# Reading a nanobody interface on a cupin domain

Target, a cupin type-2 domain-containing protein: MDIQRNGATPSTPGPEAHFTGQVRMDMRFSRPDPARVGGVMITFEPGARTHWHTHPLGQTLIVTAGLGWAQQEGGPITEIRPGDIVWFAPGERHWHGATPTIAMTHIAIAEALDGVSVDWAEAVSDTQYRAGPG

Starting binder, a nanobody (VHH): QWQLVESGGGLVQAGGSLRLSCTASGFSVSDYFNGWYRQTAGNEREWVAFIFKSGNTKYADSVKGRFTISRDNAKNTVYLQMNSLKPEDTAVYYCATLRSPKKGKSRAELYWGQGTPVTVSS

Structure prediction before any mutation:
């Protein structure tokens, strides 16, 4: 049994290539072959969000704190709350982040297809983001 | 029904080039994640290159800078351009498409072509 203690290692920033606004990452894990699952805890400051992206094997979010927004391409921006479990299907373009006024923390879990878990696309513009829940 | 047909394999001298083709039917390659894998005798298939729905690409370390994956949506075809070939590149090459149910009720699986053999002689 191994316990990864929250706060035992320094946070890292979310890269500007994949995020807009202030984002920190904590508690990154991956499991050895033949497992292919990994994850990370992500905290978004108000206004912060991912770029648009897809996952070849899908992505699960477990919201743990604050208040967030998520959107799949072609759908409305939808509010996500602590205790919610969000599933993005394989190949589904989506983004997620905090609201303009309330920070959000979630655990992100994805499987890797031969070491590849994500395909990053363009930033979510302020205009797209501030359209808000519909 | 889905079908993937590879072509373009053969015998080539080390340092040479080959272009593999994978023509799809029953679906559009632009709607899915596509890749190339290879298999040597007695070993598991290993990935070589991926092309995402977005057009972004990823490569295994052993082929970076030598191989290029691309697609032609009008021909419904995925390509693997292989340059600077080495004897270690000798394998059967398979194209694959990630078949995912849109509703997520069953797991995503790779759908495979039948393979095209490539032999690189010294």
């Amino acid at each position: 049994m191994d316990i990864q203690r929250n706060g035992a290692t320094p946070s890292t920033p979310g890269p500007e290539a994949h995020f807009t606004g202030q984002v920190r990452m904590d508690m990154r894990f991956s499991r050895p072959d033949p497992a292919r699952v990994g994850g990370v805890m992500i905290t978004f400051e108000p206004g912060a969000r991912t770029h648009w992206h897809t996952h070849p094997l899908g992505q699960t979010l477990i919201v743990t704190a604050g208040l967030g927004w998520a959107q799949q391409e072609g759908g409305p921006i939808t509010e996500i709350r602590p205790g919610d479990i969000v599933w993005f299907a394989p190949g589904e373009r989506h983004w997620h982040g905090a609201t303009p006024t309330i920070a959000m923390t979630h655990i992100a879990i994805a499987e890797a297809l031969d070491g590849v878990s994500v395909d990053w696309a363009e930033a979510v513009s302020d205009t797209q983001y501030r359209a808000g829940p519909g | 029904q889905w079908q993937l047909v590879e072509s373009g394999g053969g015998l080539v001298q080390a340092g040479g080039s080959l272009r593999l083709s994978c023509t799809a039917s029953g679906f559009s390659v632009s709607d899915y994640f596509n890749g190339w894998y290879r298999q040597t005798a007695g070993n598991e298939r290993e990935w070589v290159a991926f092309i995402f729905k977005s057009g972004n690409t990823k490569y295994a370390d052993s082929v970076k800078g030598r191989f290029t994956i691309s697609r032609d949506n009008a021909k419904n075809t995925v390509y693997l351009q292989m340059n600077s070939l080495k004897p270690e590149d000798t394998a059967v090459y398979y194209c694959a498409t990630l078949r995912s149910p849109k509703k997520g009720k069953s797991r995503a699986e790779l759908y495979w072509g039948q393979g095209t053999p490539v032999t690189v002689s010294s």

The site on the target combines strand residues T54, L113, D119 and W120 with loop residues P56, L57, P90, G91, D114, V116 and V118, setting two acidic side chains among mostly nonpolar ones. The nanobody meets it with all three CDR loops and with framework residues Y37 and W47. Numbering runs sequentially along each chain and follows no antibody scheme.

Every structure and outcome here is a computed view of the interface, with no experiment behind it. Each mutant is made from, and compared with, the best design so far, called the incumbent.

## Mutant 1

What does F52->R, in the binder's CDR2, do to binding?

Prediction: The mutant is predicted to bind more weakly. F52 rests against the target's V116 and D119, whereas the arginine version cannot be placed reliably. A salt bridge to D119 might look attractive, but a flexible, charged chain is probably a poor substitute for a flat, nonpolar ring.

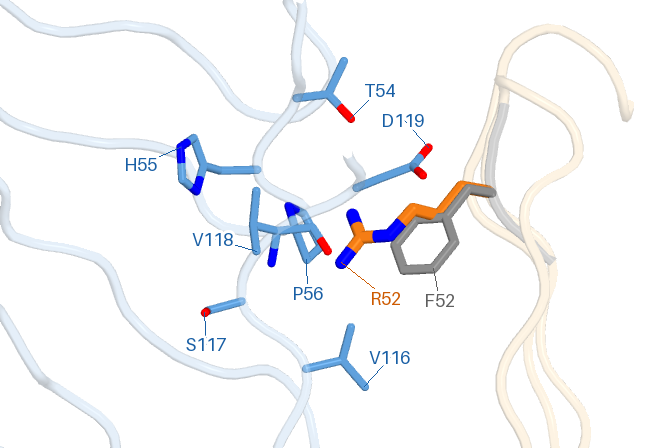
F52->R laid onto the incumbent's pose, with the old side chain gray, the new one orange and target residues, including P56, V116 and D119, blue. Only one of the repeated predictions is pictured each time, with dashes for its possible hydrogen bonds; only those that persist from model to model count as bonds in the text.

## Mutant 2

How does L98->I, in CDR3, fare?

Prediction: Weaker binding is expected. The binder's L98 touches a nonpolar cluster on the target, made of P56, L57 and L113, and with isoleucine the binding mode becomes uncertain. The two side chains have the same volume, so branching closer to the backbone may be what spoils the fit.

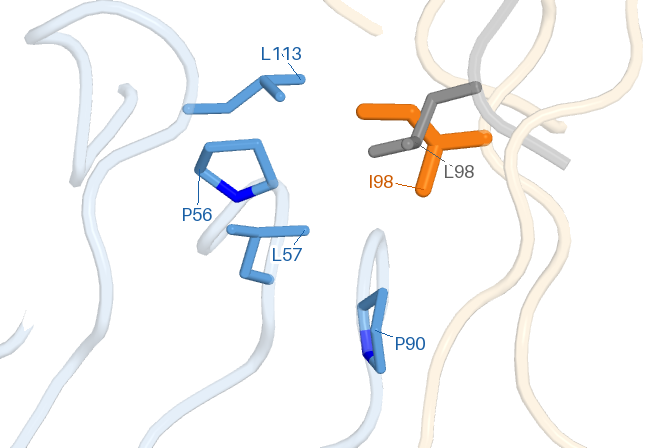
L98->I beside target residues P56, L57, P90 and L113.

## Mutant 3

What follows from K58->H in CDR2?

Prediction: This design is predicted to bind more weakly. K58 lies against the target's V116, presumably through the hydrocarbon part of its chain. Histidine gives no dependable complex, perhaps because its short, polar ring covers the valine less well.

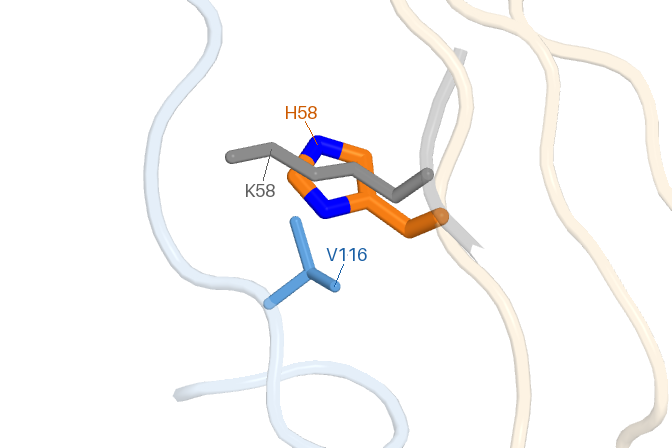
K58->H next to the target's V116.

## Mutant 4

How does F52->H, in CDR2, compare with the incumbent?

Prediction: Modelled binding weakens. The contacts of F52 with the target's V116 and D119 give way to an ill-defined interface. Histidine keeps a flat ring but is smaller and more polar, which suggests that ring shape alone is not enough here.

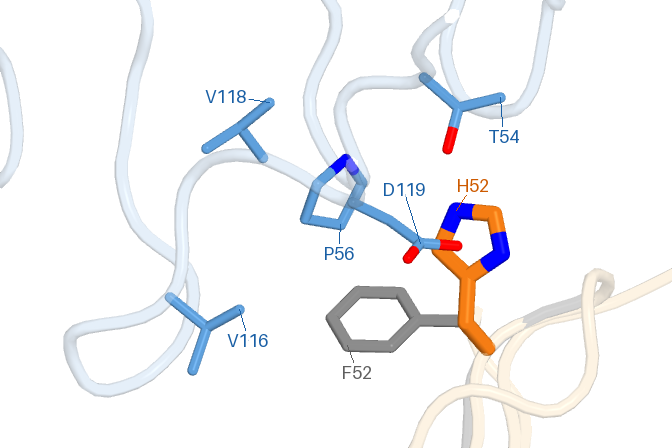
F52->H laid onto the incumbent's pose, near target residues P56, V116 and D119.

## Mutant 5

What is the effect of N56->T in CDR2?

Prediction: The nanobody is expected to bind more weakly. Its N56 hydrogen-bonds to the target's D119 and to the backbone of W120, while the threonine mutant finds no convincing position. Threonine's shorter side chain probably cannot reproduce the reach of an amide that both donates and accepts hydrogen bonds.

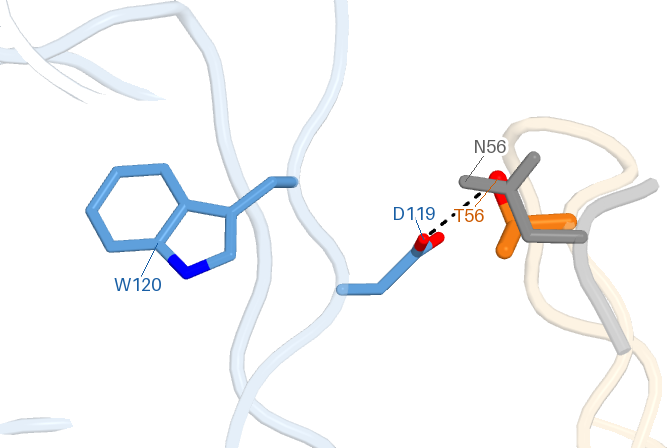
N56->T with target residues D119 and W120.

## Mutant 6

Which way does S54->K, in CDR2, move binding?

Prediction: It moves toward weaker predicted binding. S54 forms a hydrogen bond with the target's D119, and with lysine the docking is unresolved. Although lysine complements the aspartate's charge, it may be too long to use a partner that a small hydroxyl already reaches.

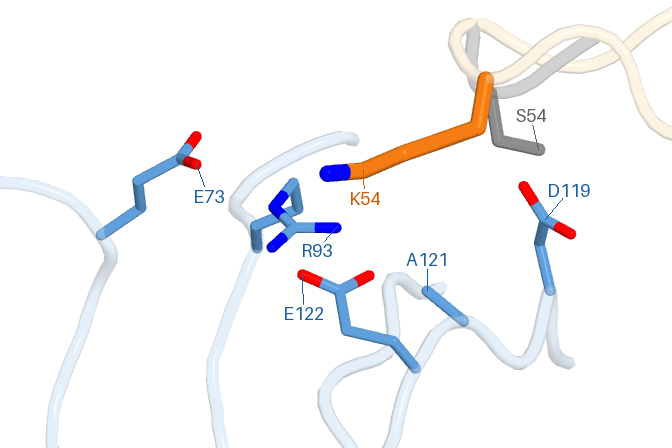
S54->K laid onto the incumbent's pose, among target residues E73, R93, D119, A121 and E122.

## Mutant 7

What happens with A108->L in CDR3?

Prediction: The mutant is predicted to bind more weakly, so the starting design remains the incumbent. A108 sits against the target's P90, but no trustworthy arrangement emerges with leucine. Added nonpolar bulk is apparently not enough in itself, and its shape or surroundings may matter.

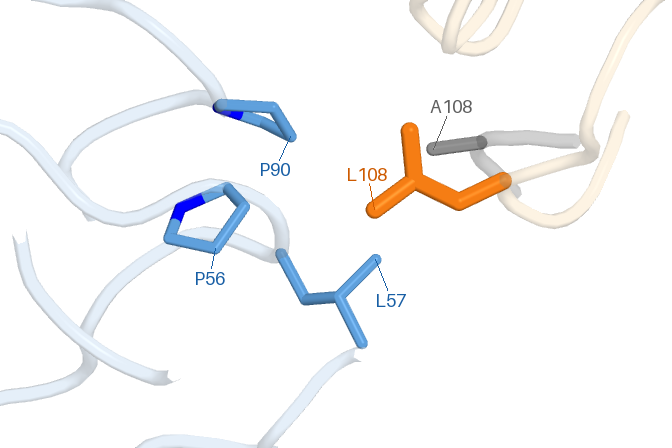
A108->L near target residues P56, L57 and P90.

## Mutant 8

How does the design respond to F33->L in CDR1?

Prediction: It is predicted to bind much more tightly and becomes the incumbent. F33 presses against the target's P56 and L113, whereas L33 only grazes them, and the binder's F50 loses its contact with the target's D114. These thinner contacts do not explain the gain. One possibility is that the rigid ring crowds the interface and leucine lets the surrounding residues settle.

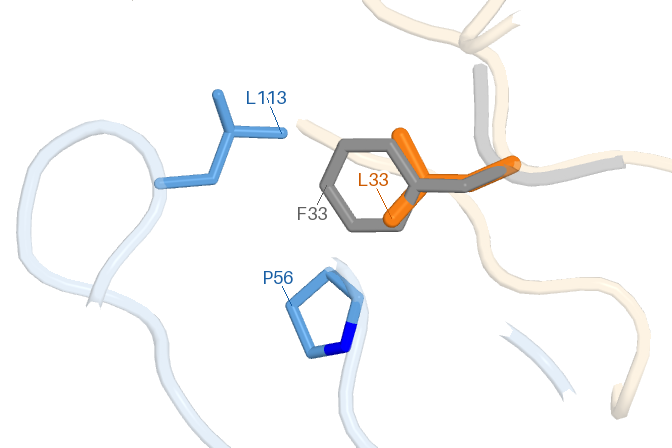
F33->L facing target residues P56 and L113.

## Mutant 9

With L33 carried forward, what does K58->Y in CDR2 do?

Prediction: Tighter binding is predicted, and Y58 joins the incumbent. Tyrosine keeps lysine's contact with the target's V116 and adds a hydrogen bond to D119. Nearby, the binder's F50 regains the target's D114, and the binder's F52 now reaches the target's P56. Tyrosine seems to suit this mixed surface, offering a ring to the valine and a hydroxyl to the aspartate.

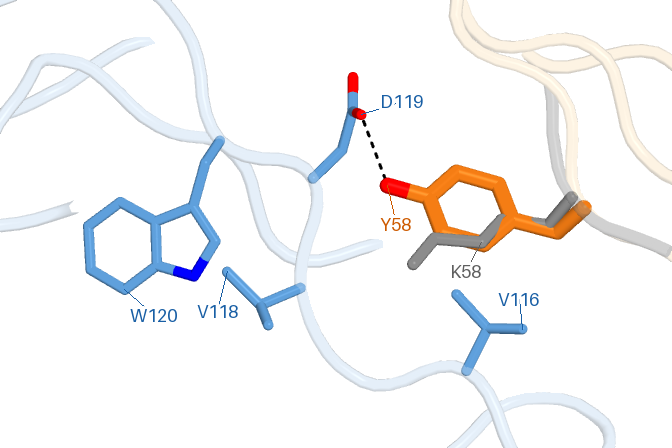
K58->Y with target residues V116, V118, D119 and W120.

## Mutant 10

What comes of N34->H + G104->R + A108->I, spanning CDR1 and CDR3?

Prediction: The combination is predicted to bind more tightly, and all three changes are kept. Binder positions 34 and 104 have no consistent contact with the target before or after, while I108 touches the target's P90 as alanine did. Isoleucine may cover that proline better, although leucine fared poorly there in the starting design. The other changes could act through loop shape or overall charge, so none can be credited alone.

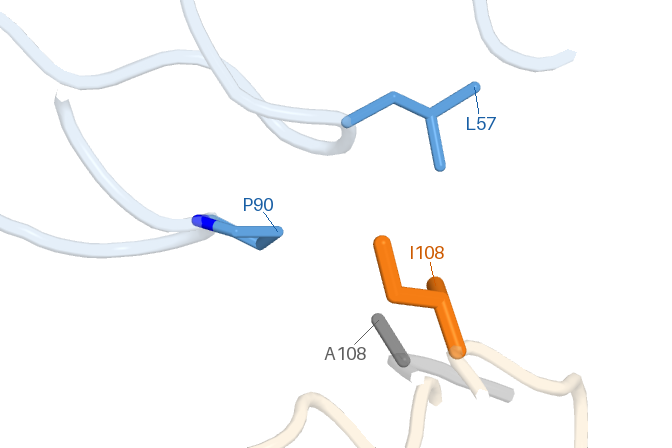
A108->I beside target residues L57 and P90.

## Mutant 11

How does F50->I + S54->R + I108->F, across CDR2 and CDR3, fare?

Prediction: Much weaker binding is expected. In the incumbent, F50 lies over the target's L113, D114 and V116, S54 hydrogen-bonds to its D119, and I108 meets its P90. The mutant has no reliable placement. It removes a ring at one contact and adds bulk at the others, and any of these changes could be responsible.

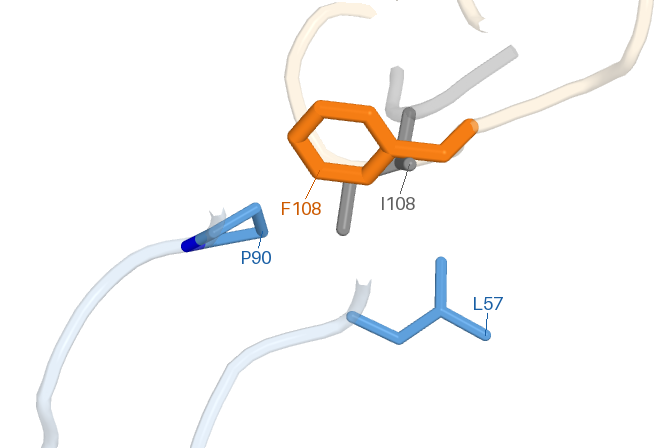
I108->F beside target residues L57 and P90.

## Mutant 12

What is the effect of F50->Y in CDR2?

Prediction: This mutant is predicted to bind more weakly. Tyrosine retains the contacts with the target's L113, D114 and V116 and even adds a hydrogen bond to D114, so the contacts do not account for the loss. Burying a hydroxyl means stripping away its water, a cost that the new bond may not repay.

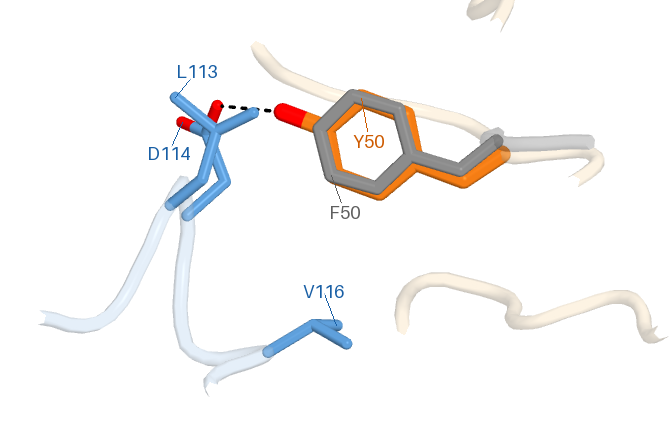
F50->Y against target residues L113, D114 and V116.

## Mutant 13

What does L33->Y + L98->Y + I108->V, in CDR1 and CDR3, do?

Prediction: Computed binding is far weaker. The incumbent's L33 and L98 share the target's L113, with L98 also meeting P56 and L57, while the binder's I108 touches the target's P90. After the changes, the complex is too uncertain to read. Two bulky tyrosines may overfill this nonpolar patch, but their effects cannot be separated from each other or from that of the valine.

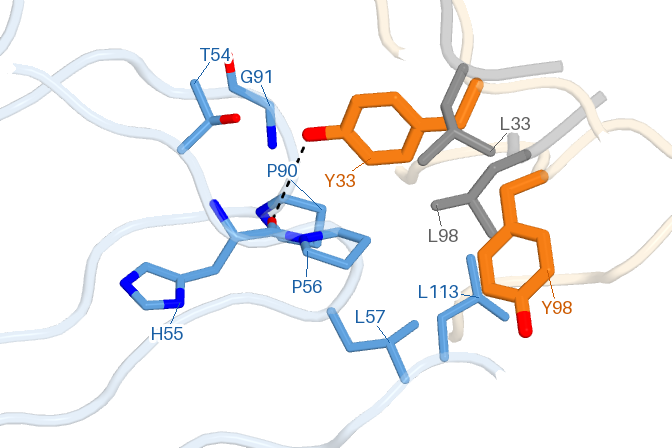
L33->Y + L98->Y among target residues including P56, L57, P90 and L113.

## Mutant 14

How does Y58->M, in CDR2, compare with the incumbent?

Prediction: The methionine version is predicted to bind more weakly. It still touches the target's V116 but loses the hydrogen bond to D119, and the binder's F52 no longer reaches the target's P56. Both contacts arrived with Y58, which supports the idea that tyrosine contributes more than nonpolar cover for the valine.

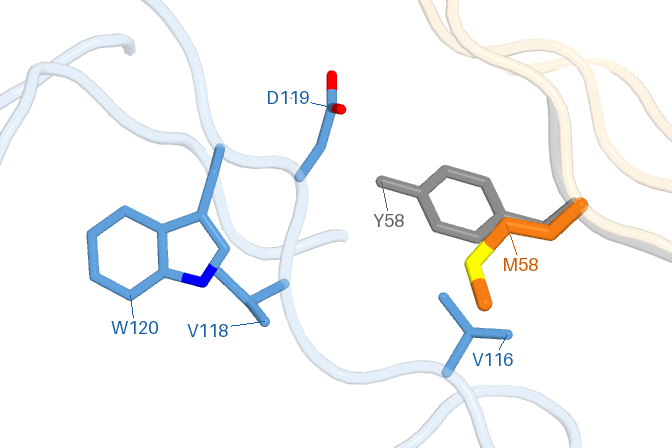
Y58->M with target residues V116, V118, D119 and W120.

## Mutant 15

What follows from F52->D in CDR2?

Prediction: The design is expected to bind much more weakly. F52 now spans the target's P56, V116 and D119, and with aspartate no clear binding mode remains. The change removes a broad nonpolar surface and would put a negative charge near D119, both plausible penalties.

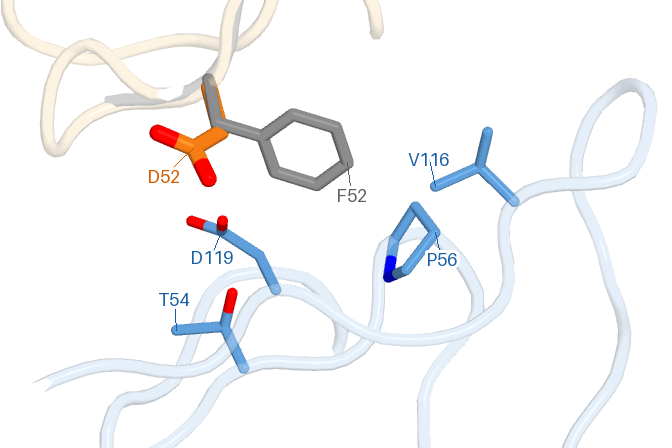
F52->D laid onto the incumbent's pose, near target residues T54, P56, V116 and D119.

## Mutant 16

What does F52->R do in the CDR2 of the present incumbent?

Prediction: Predicted binding falls sharply. The ring that contacts the target's P56, V116 and D119 is gone, and the nanobody cannot be positioned with confidence. Since both positive and negative replacements fare poorly, losing the nonpolar ring probably matters more than the sign of the charge.

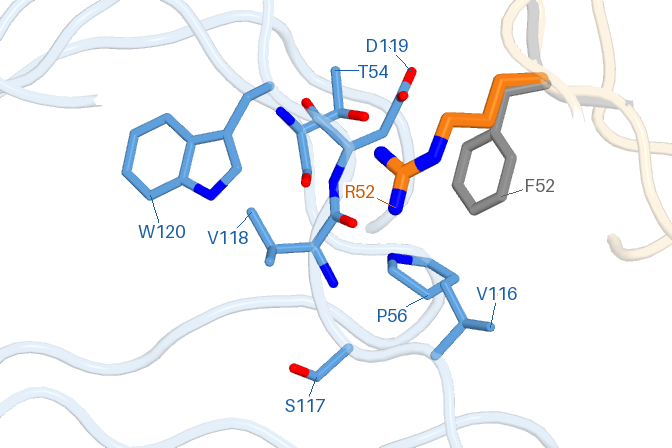
F52->R laid onto the incumbent's pose, near target residues including P56, V116, D119 and W120.

## Mutant 17

What comes of H34->N + F52->L + P101->N, one change in each CDR?

Prediction: The mutant is predicted to bind more weakly, and the incumbent stands. L52 keeps the contact with the target's D119 but loses P56 and V116, although the binder's L33 picks up P56. Binder positions 34 and 101 make no lasting target contact in either design. Leucine's shorter reach is a plausible cause, but reverting H34 or removing a loop-stiffening proline could also contribute.

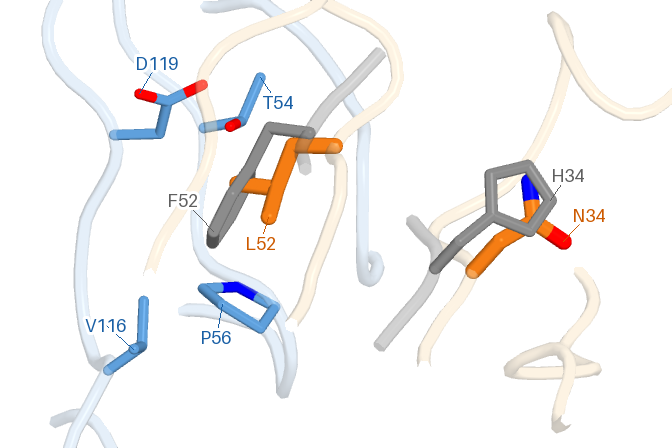
F52->L + H34->N, shown with target residues T54, P56, V116 and D119.

## The resulting design

The best design overall is mutant 10, which carries F33->L + N34->H + K58->Y + G104->R + A108->I. It is predicted to bind much more tightly than the starting nanobody, and its interface is modelled with confidence.

Its sequence: QWQLVESGGGLVQAGGSLRLSCTASGFSVSDYLHGWYRQTAGNEREWVAFIFKSGNTYYADSVKGRFTISRDNAKNTVYLQMNSLKPEDTAVYYCATLRSPKKRKSRIELYWGQGTPVTVSS

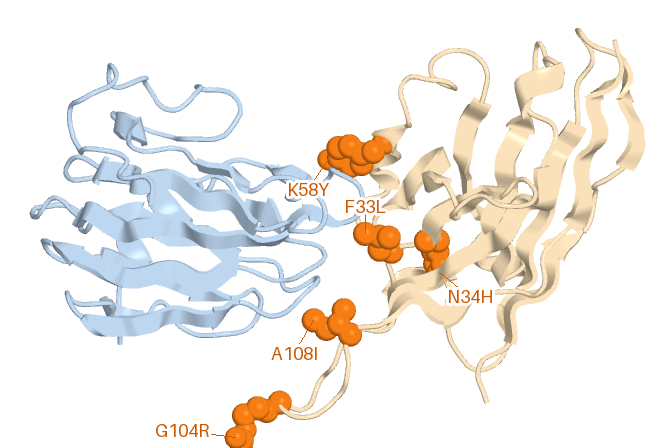
The whole final complex, with the target pale blue, the binder pale orange and the side chains that differ from the start as orange spheres.

## What this target wants from a binder

Over the target's nonpolar P56, L57 and L113, the predictions favor leucines at binder positions 33 and 98. The target's P90 is met by the binder's S100 and I108, though the benefit of that isoleucine is never isolated.

Around the target's L113, D114 and V116, they favor aromatic side chains. The binder's F50 covers this stretch, and its F52 bridges the target's V116, P56 and D119. Framework residues Y37 and W47 also meet D114, Y37 through a hydrogen bond, but neither is varied here.

At the target's D119, they favor neutral hydrogen-bond donors of suitable length: the binder's S54, N56 and Y58. N56 also engages the backbone of the target's W120, and Y58 covers its V116.

The predictions argue against charged or polar replacements for the binder's F52, long basic side chains at 54, a hydroxyl on F50 and probably large rings at 33. On this surface, close fit appears to count for more than extra bulk or an opposite charge.